Researcher: Our target is a TerB family tellurite resistance protein from a Saprospiraceae bacterium: MSELKYSYNEFLGLLLIYIAHVDMEFTEDEREMIKNKIGQNALEKVLADFENMSDFQAFQAILSYKGVYYPTTEQKEEIMTDIKKLFLSDHDFSTLEKETYHFLLNMM

The starting nanobody, numbered sequentially rather than by an antibody scheme, is: QVQLQESGGGLVQAGGSLRLSCAVSGITVSNTLMYWYRQAPGKQRELVAIIFNEEHKSYADSAKGRFTISRDNTKNTVYLQMDNLKPEDTAVYYCNARHDRRNYWGQGTQVTVSS

How does it sit?

Modeller: Every structure and binding outcome here is a prediction, with no measurement behind it. The nanobody covers a mostly helical surface. Its Leu33, Ile50, Phe52 and Ser58 surround target Phe103, and its Tyr35 hydrogen-bonds to target Thr100. Binder Tyr37, Asn103 and Trp105 meet target Leu96, while CDR3's Arg98 and Arg101 form salt bridges with target Asp55.

Researcher: The first step is p.Phe52Ala/p.Asn103Tyr. In CDR2, Phe52 touches target Phe56, Phe59, Gln60, Leu63 and Phe103; in CDR3, Asn103 touches target Leu96. True or false: this would favor binding.

Modeller: True, by prediction, and it becomes the parent, the design we build on. Ala52 still meets the target's phenylalanines. Tyr103 rests on target Leu96 and hydrogen-bonds to its backbone and to target Thr100. Those bonds may help, but either mutation could deserve the credit.

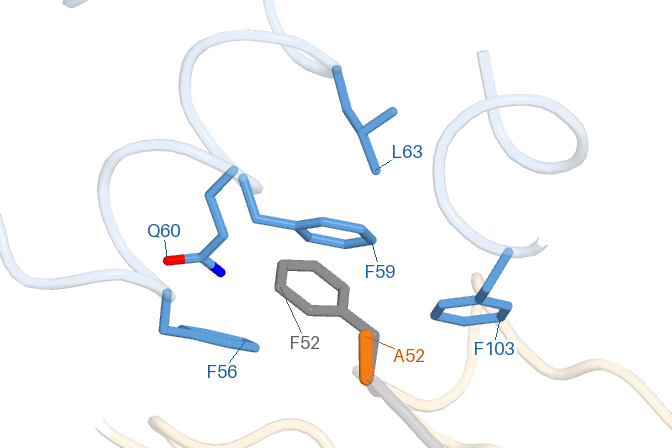
Binder p.Phe52Ala beside target Phe56, Phe59 and Phe103, with the old side chain gray, the new one orange and target residues blue. Each close-up shows one of several predicted models, with close polar atoms joined by dashes; some don't hold up in repeat predictions, and the text doesn't count them.

Researcher: CDR2's Asn53 grazes target Gln60, and CDR3's Asn96 grazes target Leu96. Following p.Asn53Tyr/p.Asn96Phe, how does binding compare with the parent's?

Modeller: It is predicted to be far worse. Tyr53 reaches target Phe56 and Phe59, and Phe96 meets target Leu96, but binder Leu33 leaves the target's phenylalanines. The added rings may displace existing packing.

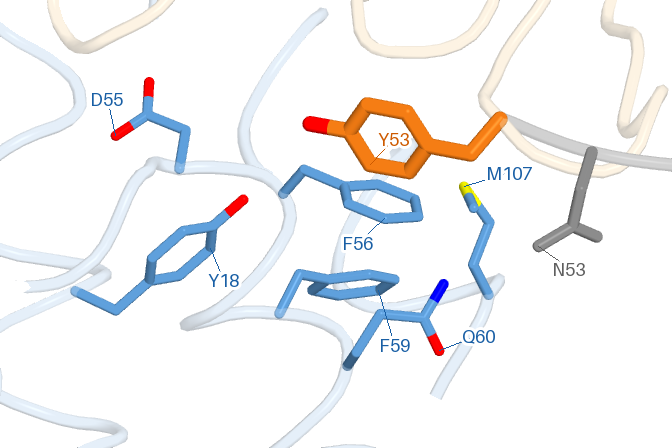
Binder p.Asn53Tyr near target Phe56, Phe59 and Gln60.

Researcher: CDR1's Leu33 lies against target Phe56, Phe59 and Phe103, and CDR2's His56 against target Leu63 and Met107. Does p.Leu33Val/p.His56Arg tend to improve or spoil binding?

Modeller: It is expected to spoil it badly, and no reliable binding arrangement emerges. Shortening one side chain or putting a charge beside hydrophobic residues could each be responsible.

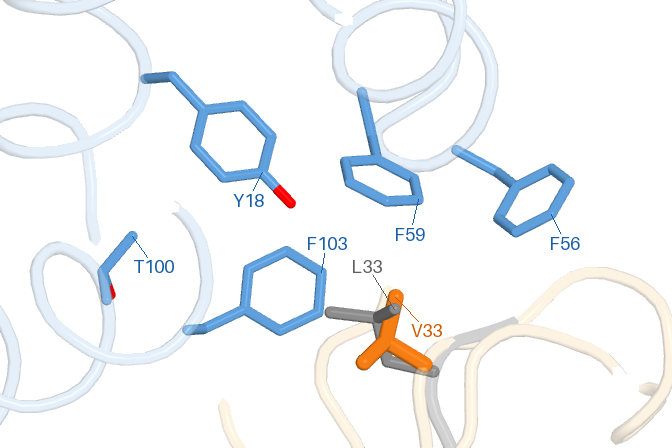
Binder p.Leu33Val with target Phe56, Phe59 and Phe103.

Researcher: Does p.Leu33Phe, replacing that same leucine among the phenylalanines, cost us anything?

Modeller: No, predicted binding holds about level, so the parent stays. The ring keeps those neighbors and adds target Asp55, suggesting there is room for it.

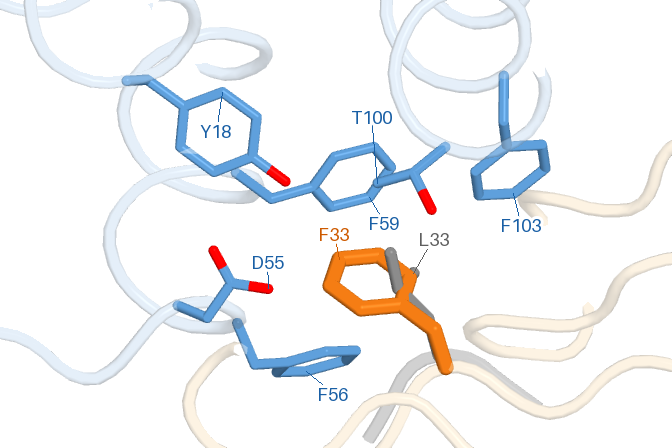
Binder p.Leu33Phe with target Asp55, Phe56, Phe59 and Phe103.

Researcher: CDR2's Ile50 rests on target Phe103. Would p.Ile50Gly hurt how the binder sticks?

Modeller: Yes, it's predicted to hurt a great deal. Gly50 only brushes target Met107, and binder Tyr35 loses its bond to target Thr100 and leans on target Phe103. Removing the side chain probably leaves a gap that its neighbors shift to fill.

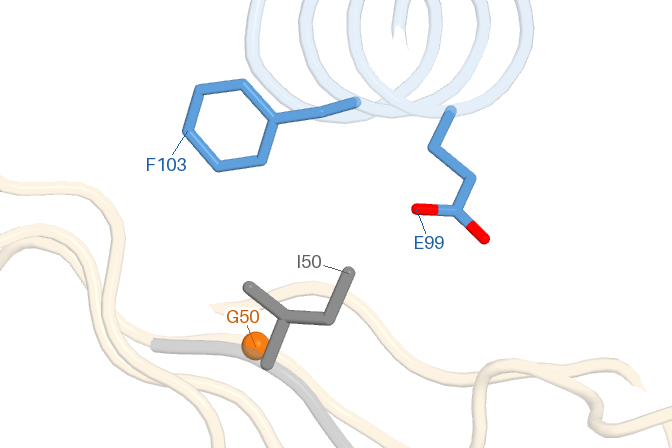
Binder p.Ile50Gly near target Glu99 and Phe103.

Researcher: True or false: p.Ile50Thr, at that same contact with target Phe103, would favor binding.

Modeller: False; the prediction strongly disfavors it. Threonine still touches target Phe103, but the binder shifts and its Tyr35 again loses the hydrogen bond. Threonine branches like isoleucine but is smaller and polar, so hydrophobic fit seems to matter.

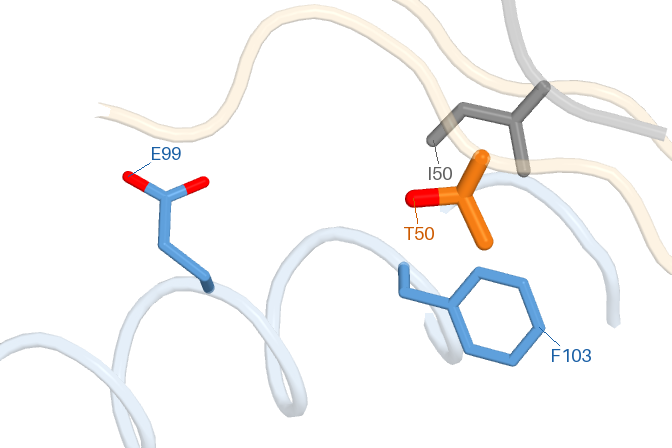
Binder p.Ile50Thr near target Glu99 and Phe103.

Researcher: Binder Tyr103 hydrogen-bonds to target Thr100 and the Leu96 backbone. How does p.Tyr103Glu compare with the parent?

Modeller: It is modelled to bind worse. Glutamate still touches target Leu96 but makes neither bond. It probably lacks the ring's reach and packing, and its charge may sit poorly near target Glu97.

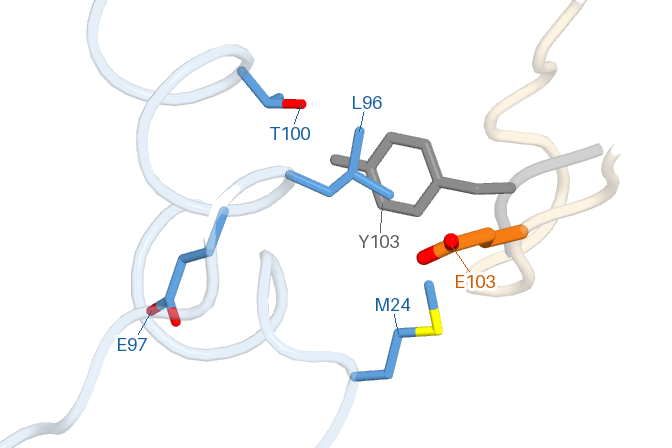
Binder p.Tyr103Glu with target Leu96, Glu97 and Thr100.

Researcher: CDR1's Thr32 skims target Phe56, and binder His56 meets target Leu63 and Met107. Does p.Thr32Met/p.His56Tyr improve or spoil binding?

Modeller: It tends to spoil predicted binding. Met32 stays peripheral and Tyr56 adds target Phe59, but binder Leu33 loses target Phe103 and binder Tyr103 loses its bond to the target's backbone. Those losses may outweigh the gain, though neither mutation can be singled out.

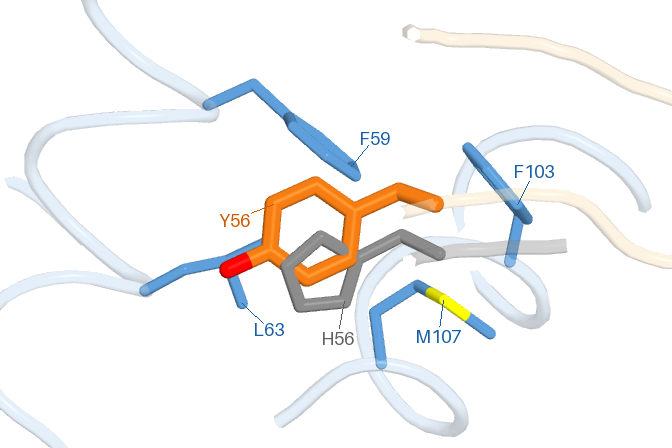
Binder p.His56Tyr with target Phe59, Leu63 and Met107.

Researcher: In CDR1, Leu33 sits among the target's phenylalanines and Tyr35 bonds to target Thr100. Is there a cost to p.Leu33Phe/p.Tyr35Arg?

Modeller: Yes, a large predicted loss. Phe33 sits as it did alone, while Arg35 finds no stable partner. Since p.Leu33Phe alone is neutral, the likely cause is trading a hydrogen-bonding ring for a flexible, charged side chain.

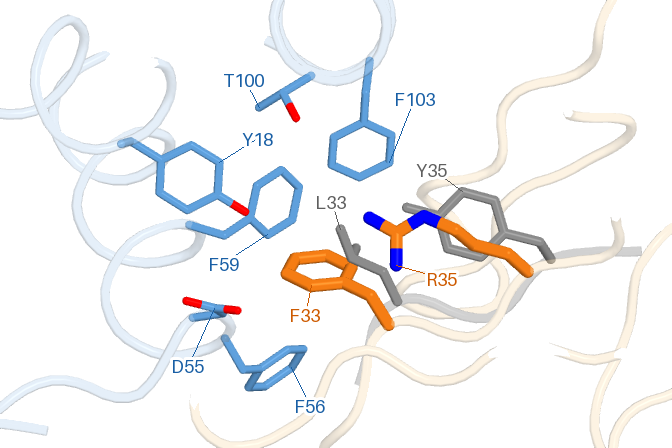
Binder p.Leu33Phe/p.Tyr35Arg with target Phe59, Thr100 and Phe103.

Researcher: CDR2's Lys57 brushes target Phe103 and Met107. Binder Arg98 pairs with target Asp55, bonds to the target's Val22 backbone and touches its Thr100. Would p.Lys57Leu/p.Arg98Trp hurt?

Modeller: Yes, it's expected to hurt. Leu57 remains marginal. Trp98 lies against target Val22 and Asp55 without the salt bridge or hydrogen bond, a plausible cause, though the mutations aren't separated.

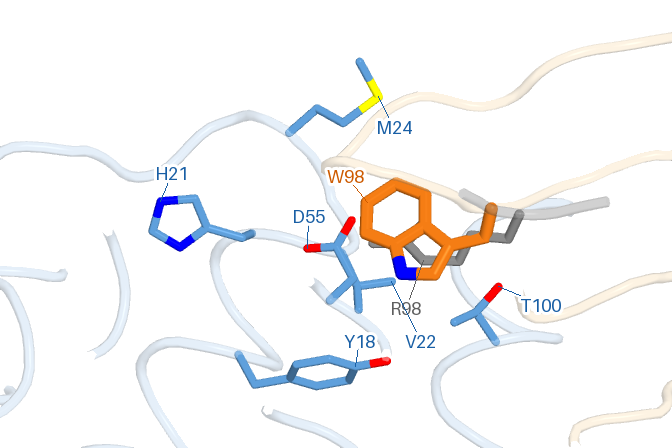
Binder p.Arg98Trp with target Val22, Asp55 and Thr100.

Researcher: Binder Leu33 and Ile50 both touch target Phe103. True or false: p.Leu33Phe/p.Ile50Phe would favor binding.

Modeller: False; predicted binding is far worse, with no dependable placement. Phe33 is tolerated alone, so a ring at binder position 50 probably crowds the site, by itself or together with Phe33.

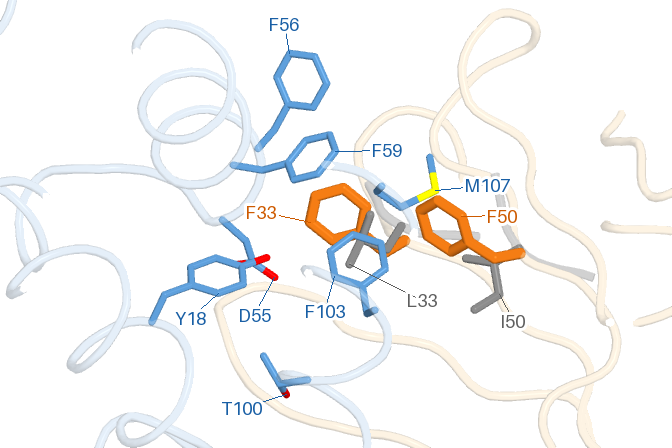
Binder p.Leu33Phe/p.Ile50Phe with target Phe56, Phe59 and Phe103.

Researcher: Binder Ala52 meets the target's phenylalanines, and binder Tyr103 bonds to target Leu96 and Thr100. How does p.Ala52Ile/p.Tyr103Ala compare?

Modeller: Far worse by prediction, and the complex is too uncertain to read. Alanine can't make the tyrosine's hydrogen bonds, and branched isoleucine may fit poorly, but their shares are unknown.

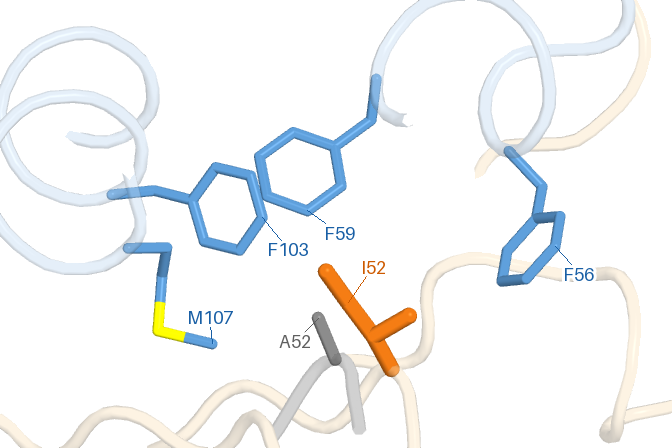
Binder p.Ala52Ile with target Phe56, Phe59 and Phe103.

Researcher: Binder Ile50 leans on target Phe103, which binder Lys57 only skims, along with target Met107. Does p.Ile50Tyr/p.Lys57Val improve or spoil things?

Modeller: It should spoil binding severely, according to the prediction, which settles on no trustworthy complex. That again suggests a ring is too bulky at binder position 50, although valine may contribute.

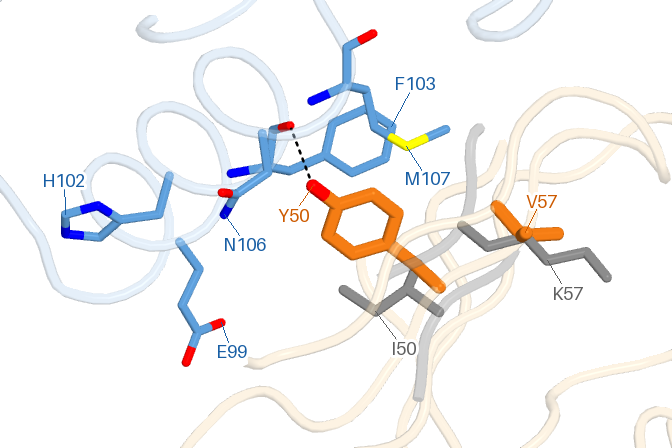
Binder p.Ile50Tyr/p.Lys57Val near target Phe103, Asn106 and Met107.

Researcher: Binder Tyr35 bonds to target Thr100, and CDR2's Ser58 touches target Phe103. Does p.Tyr35Ser/p.Ser58Asn cost us anything?

Modeller: Yes, much of the predicted binding. Ser35 only grazes target Phe103, and Asn58 bonds to the target's Asn106 backbone. Framework Tyr37 and Leu47 lose target Leu96 and Glu99. Serine is probably too short to replace tyrosine, though asparagine may also pull the binder aside.

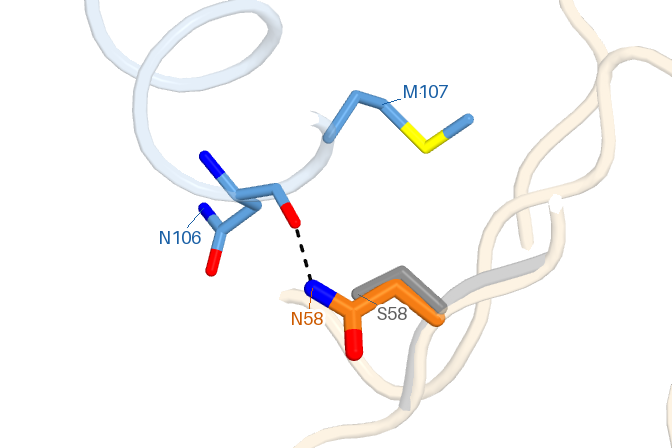
Binder p.Ser58Asn beside target Asn106 and Met107, with the old binder laid onto the new pose.

Researcher: In CDR3, Asp100 brushes target Ser54 and Asp55, while Arg101 lies against target Phe50 and Asp55. Would p.Asp100Trp/p.Arg101Tyr hurt?

Modeller: No, it's predicted to help, and this becomes the parent. Trp100 covers target Met53 and Ser54, and its backbone bonds to target Asp55. Tyr101 nestles against target His21, Phe50, Ser54 and Asp55, bonding to the Met53 and Asp55 backbones. Broader packing and removing an acid near target Asp55 could both help; the credit belongs to the pair.

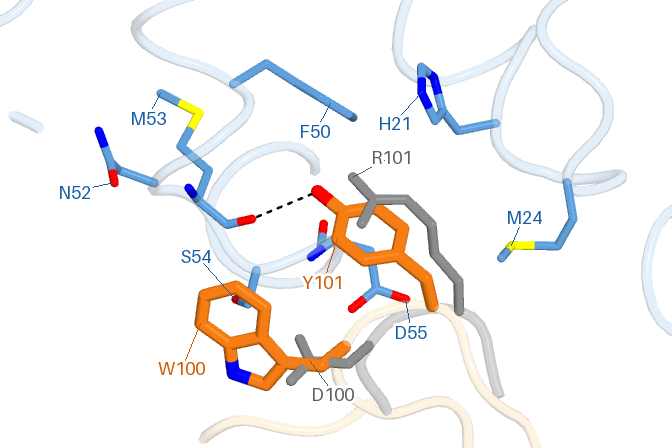
Binder p.Asp100Trp/p.Arg101Tyr with target His21, Phe50, Met53, Ser54 and Asp55.

Researcher: Binder Leu33 still touches target Phe56, Phe59 and Phe103. True or false: on this parent, p.Leu33Phe would favor binding.

Modeller: True, as computed, and it is carried forward. Phe33 again adds target Asp55, while binder Ala52 regains target Phe56 and binder Arg98 regains target Thr100. Its own contacts match the earlier neutral step, so they don't explain the difference; the benefit seems to depend on the altered CDR3.

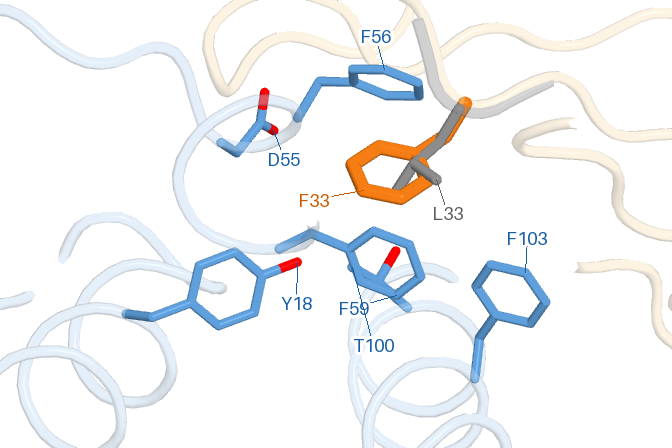
Binder p.Leu33Phe with target Asp55, Phe56, Phe59 and Phe103.

Researcher: Binder His56 sits against target Leu63 and Met107. Following p.His56Trp, how does binding compare?

Modeller: It is predicted to be comparable, so the parent stays. Tryptophan also reaches target Phe59 and Gln60, but apparently gains nothing overall from the wider contact.

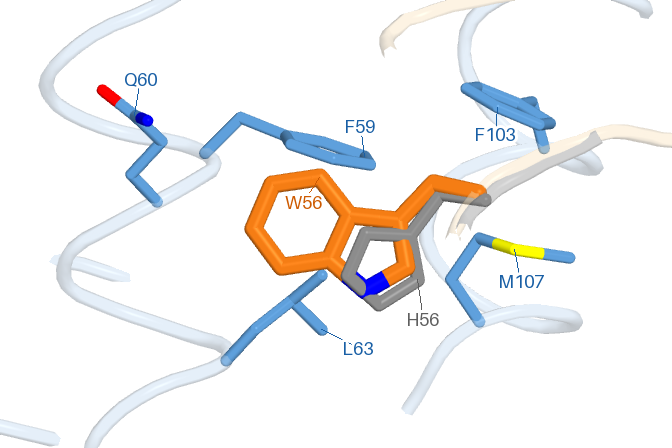
Binder p.His56Trp with target Phe59, Gln60, Leu63 and Met107.

Researcher: Which design comes out best?

Modeller: The one carrying p.Leu33Phe/p.Phe52Ala/p.Asp100Trp/p.Arg101Tyr/p.Asn103Tyr. It has a confidently modelled interface and is predicted to bind far better than the start: QVQLQESGGGLVQAGGSLRLSCAVSGITVSNTFMYWYRQAPGKQRELVAIIANEEHKSYADSAKGRFTISRDNTKNTVYLQMDNLKPEDTAVYYCNARHWYRYYWGQGTQVTVSS

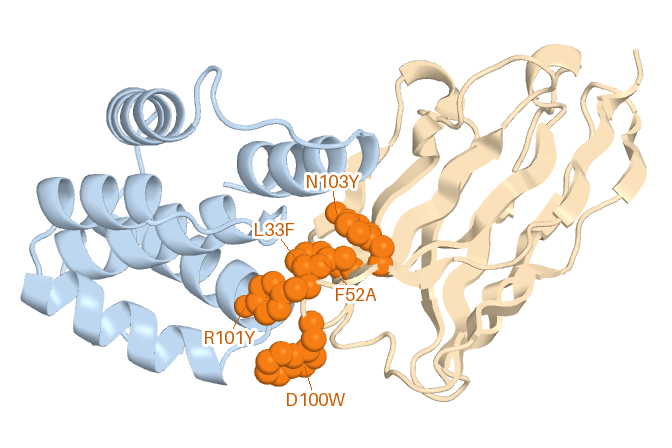
The final complex, with the target pale blue, the binder pale orange and side chains that differ from the start as orange spheres.

Researcher: What does this target want from a binder?

Modeller: The predictions favor a close hydrophobic fit around target Phe56, Phe59 and Phe103: isoleucine at binder position 50, alanine at 52 in this combination, and phenylalanine at 33 once CDR3 carries Trp100 and Tyr101. Those CDR3 rings cover the target's loop at Met53 and Ser54, while binder Arg98 supplies a positive charge for target Asp55. Tyrosines at binder 35 and 103 hydrogen-bond to target Thr100, and framework Tyr37 and Trp105 help cover target Leu96.

They disfavor shrinking binder position 50 or making it polar and, judging partly from paired mutations, putting a ring there or replacing Tyr35, Arg98 or Tyr103. Extra bulk at binder 53, 56 or 96 brings no predicted gain in these steps, so new contacts look worthwhile only when the existing packing and hydrogen bonds survive.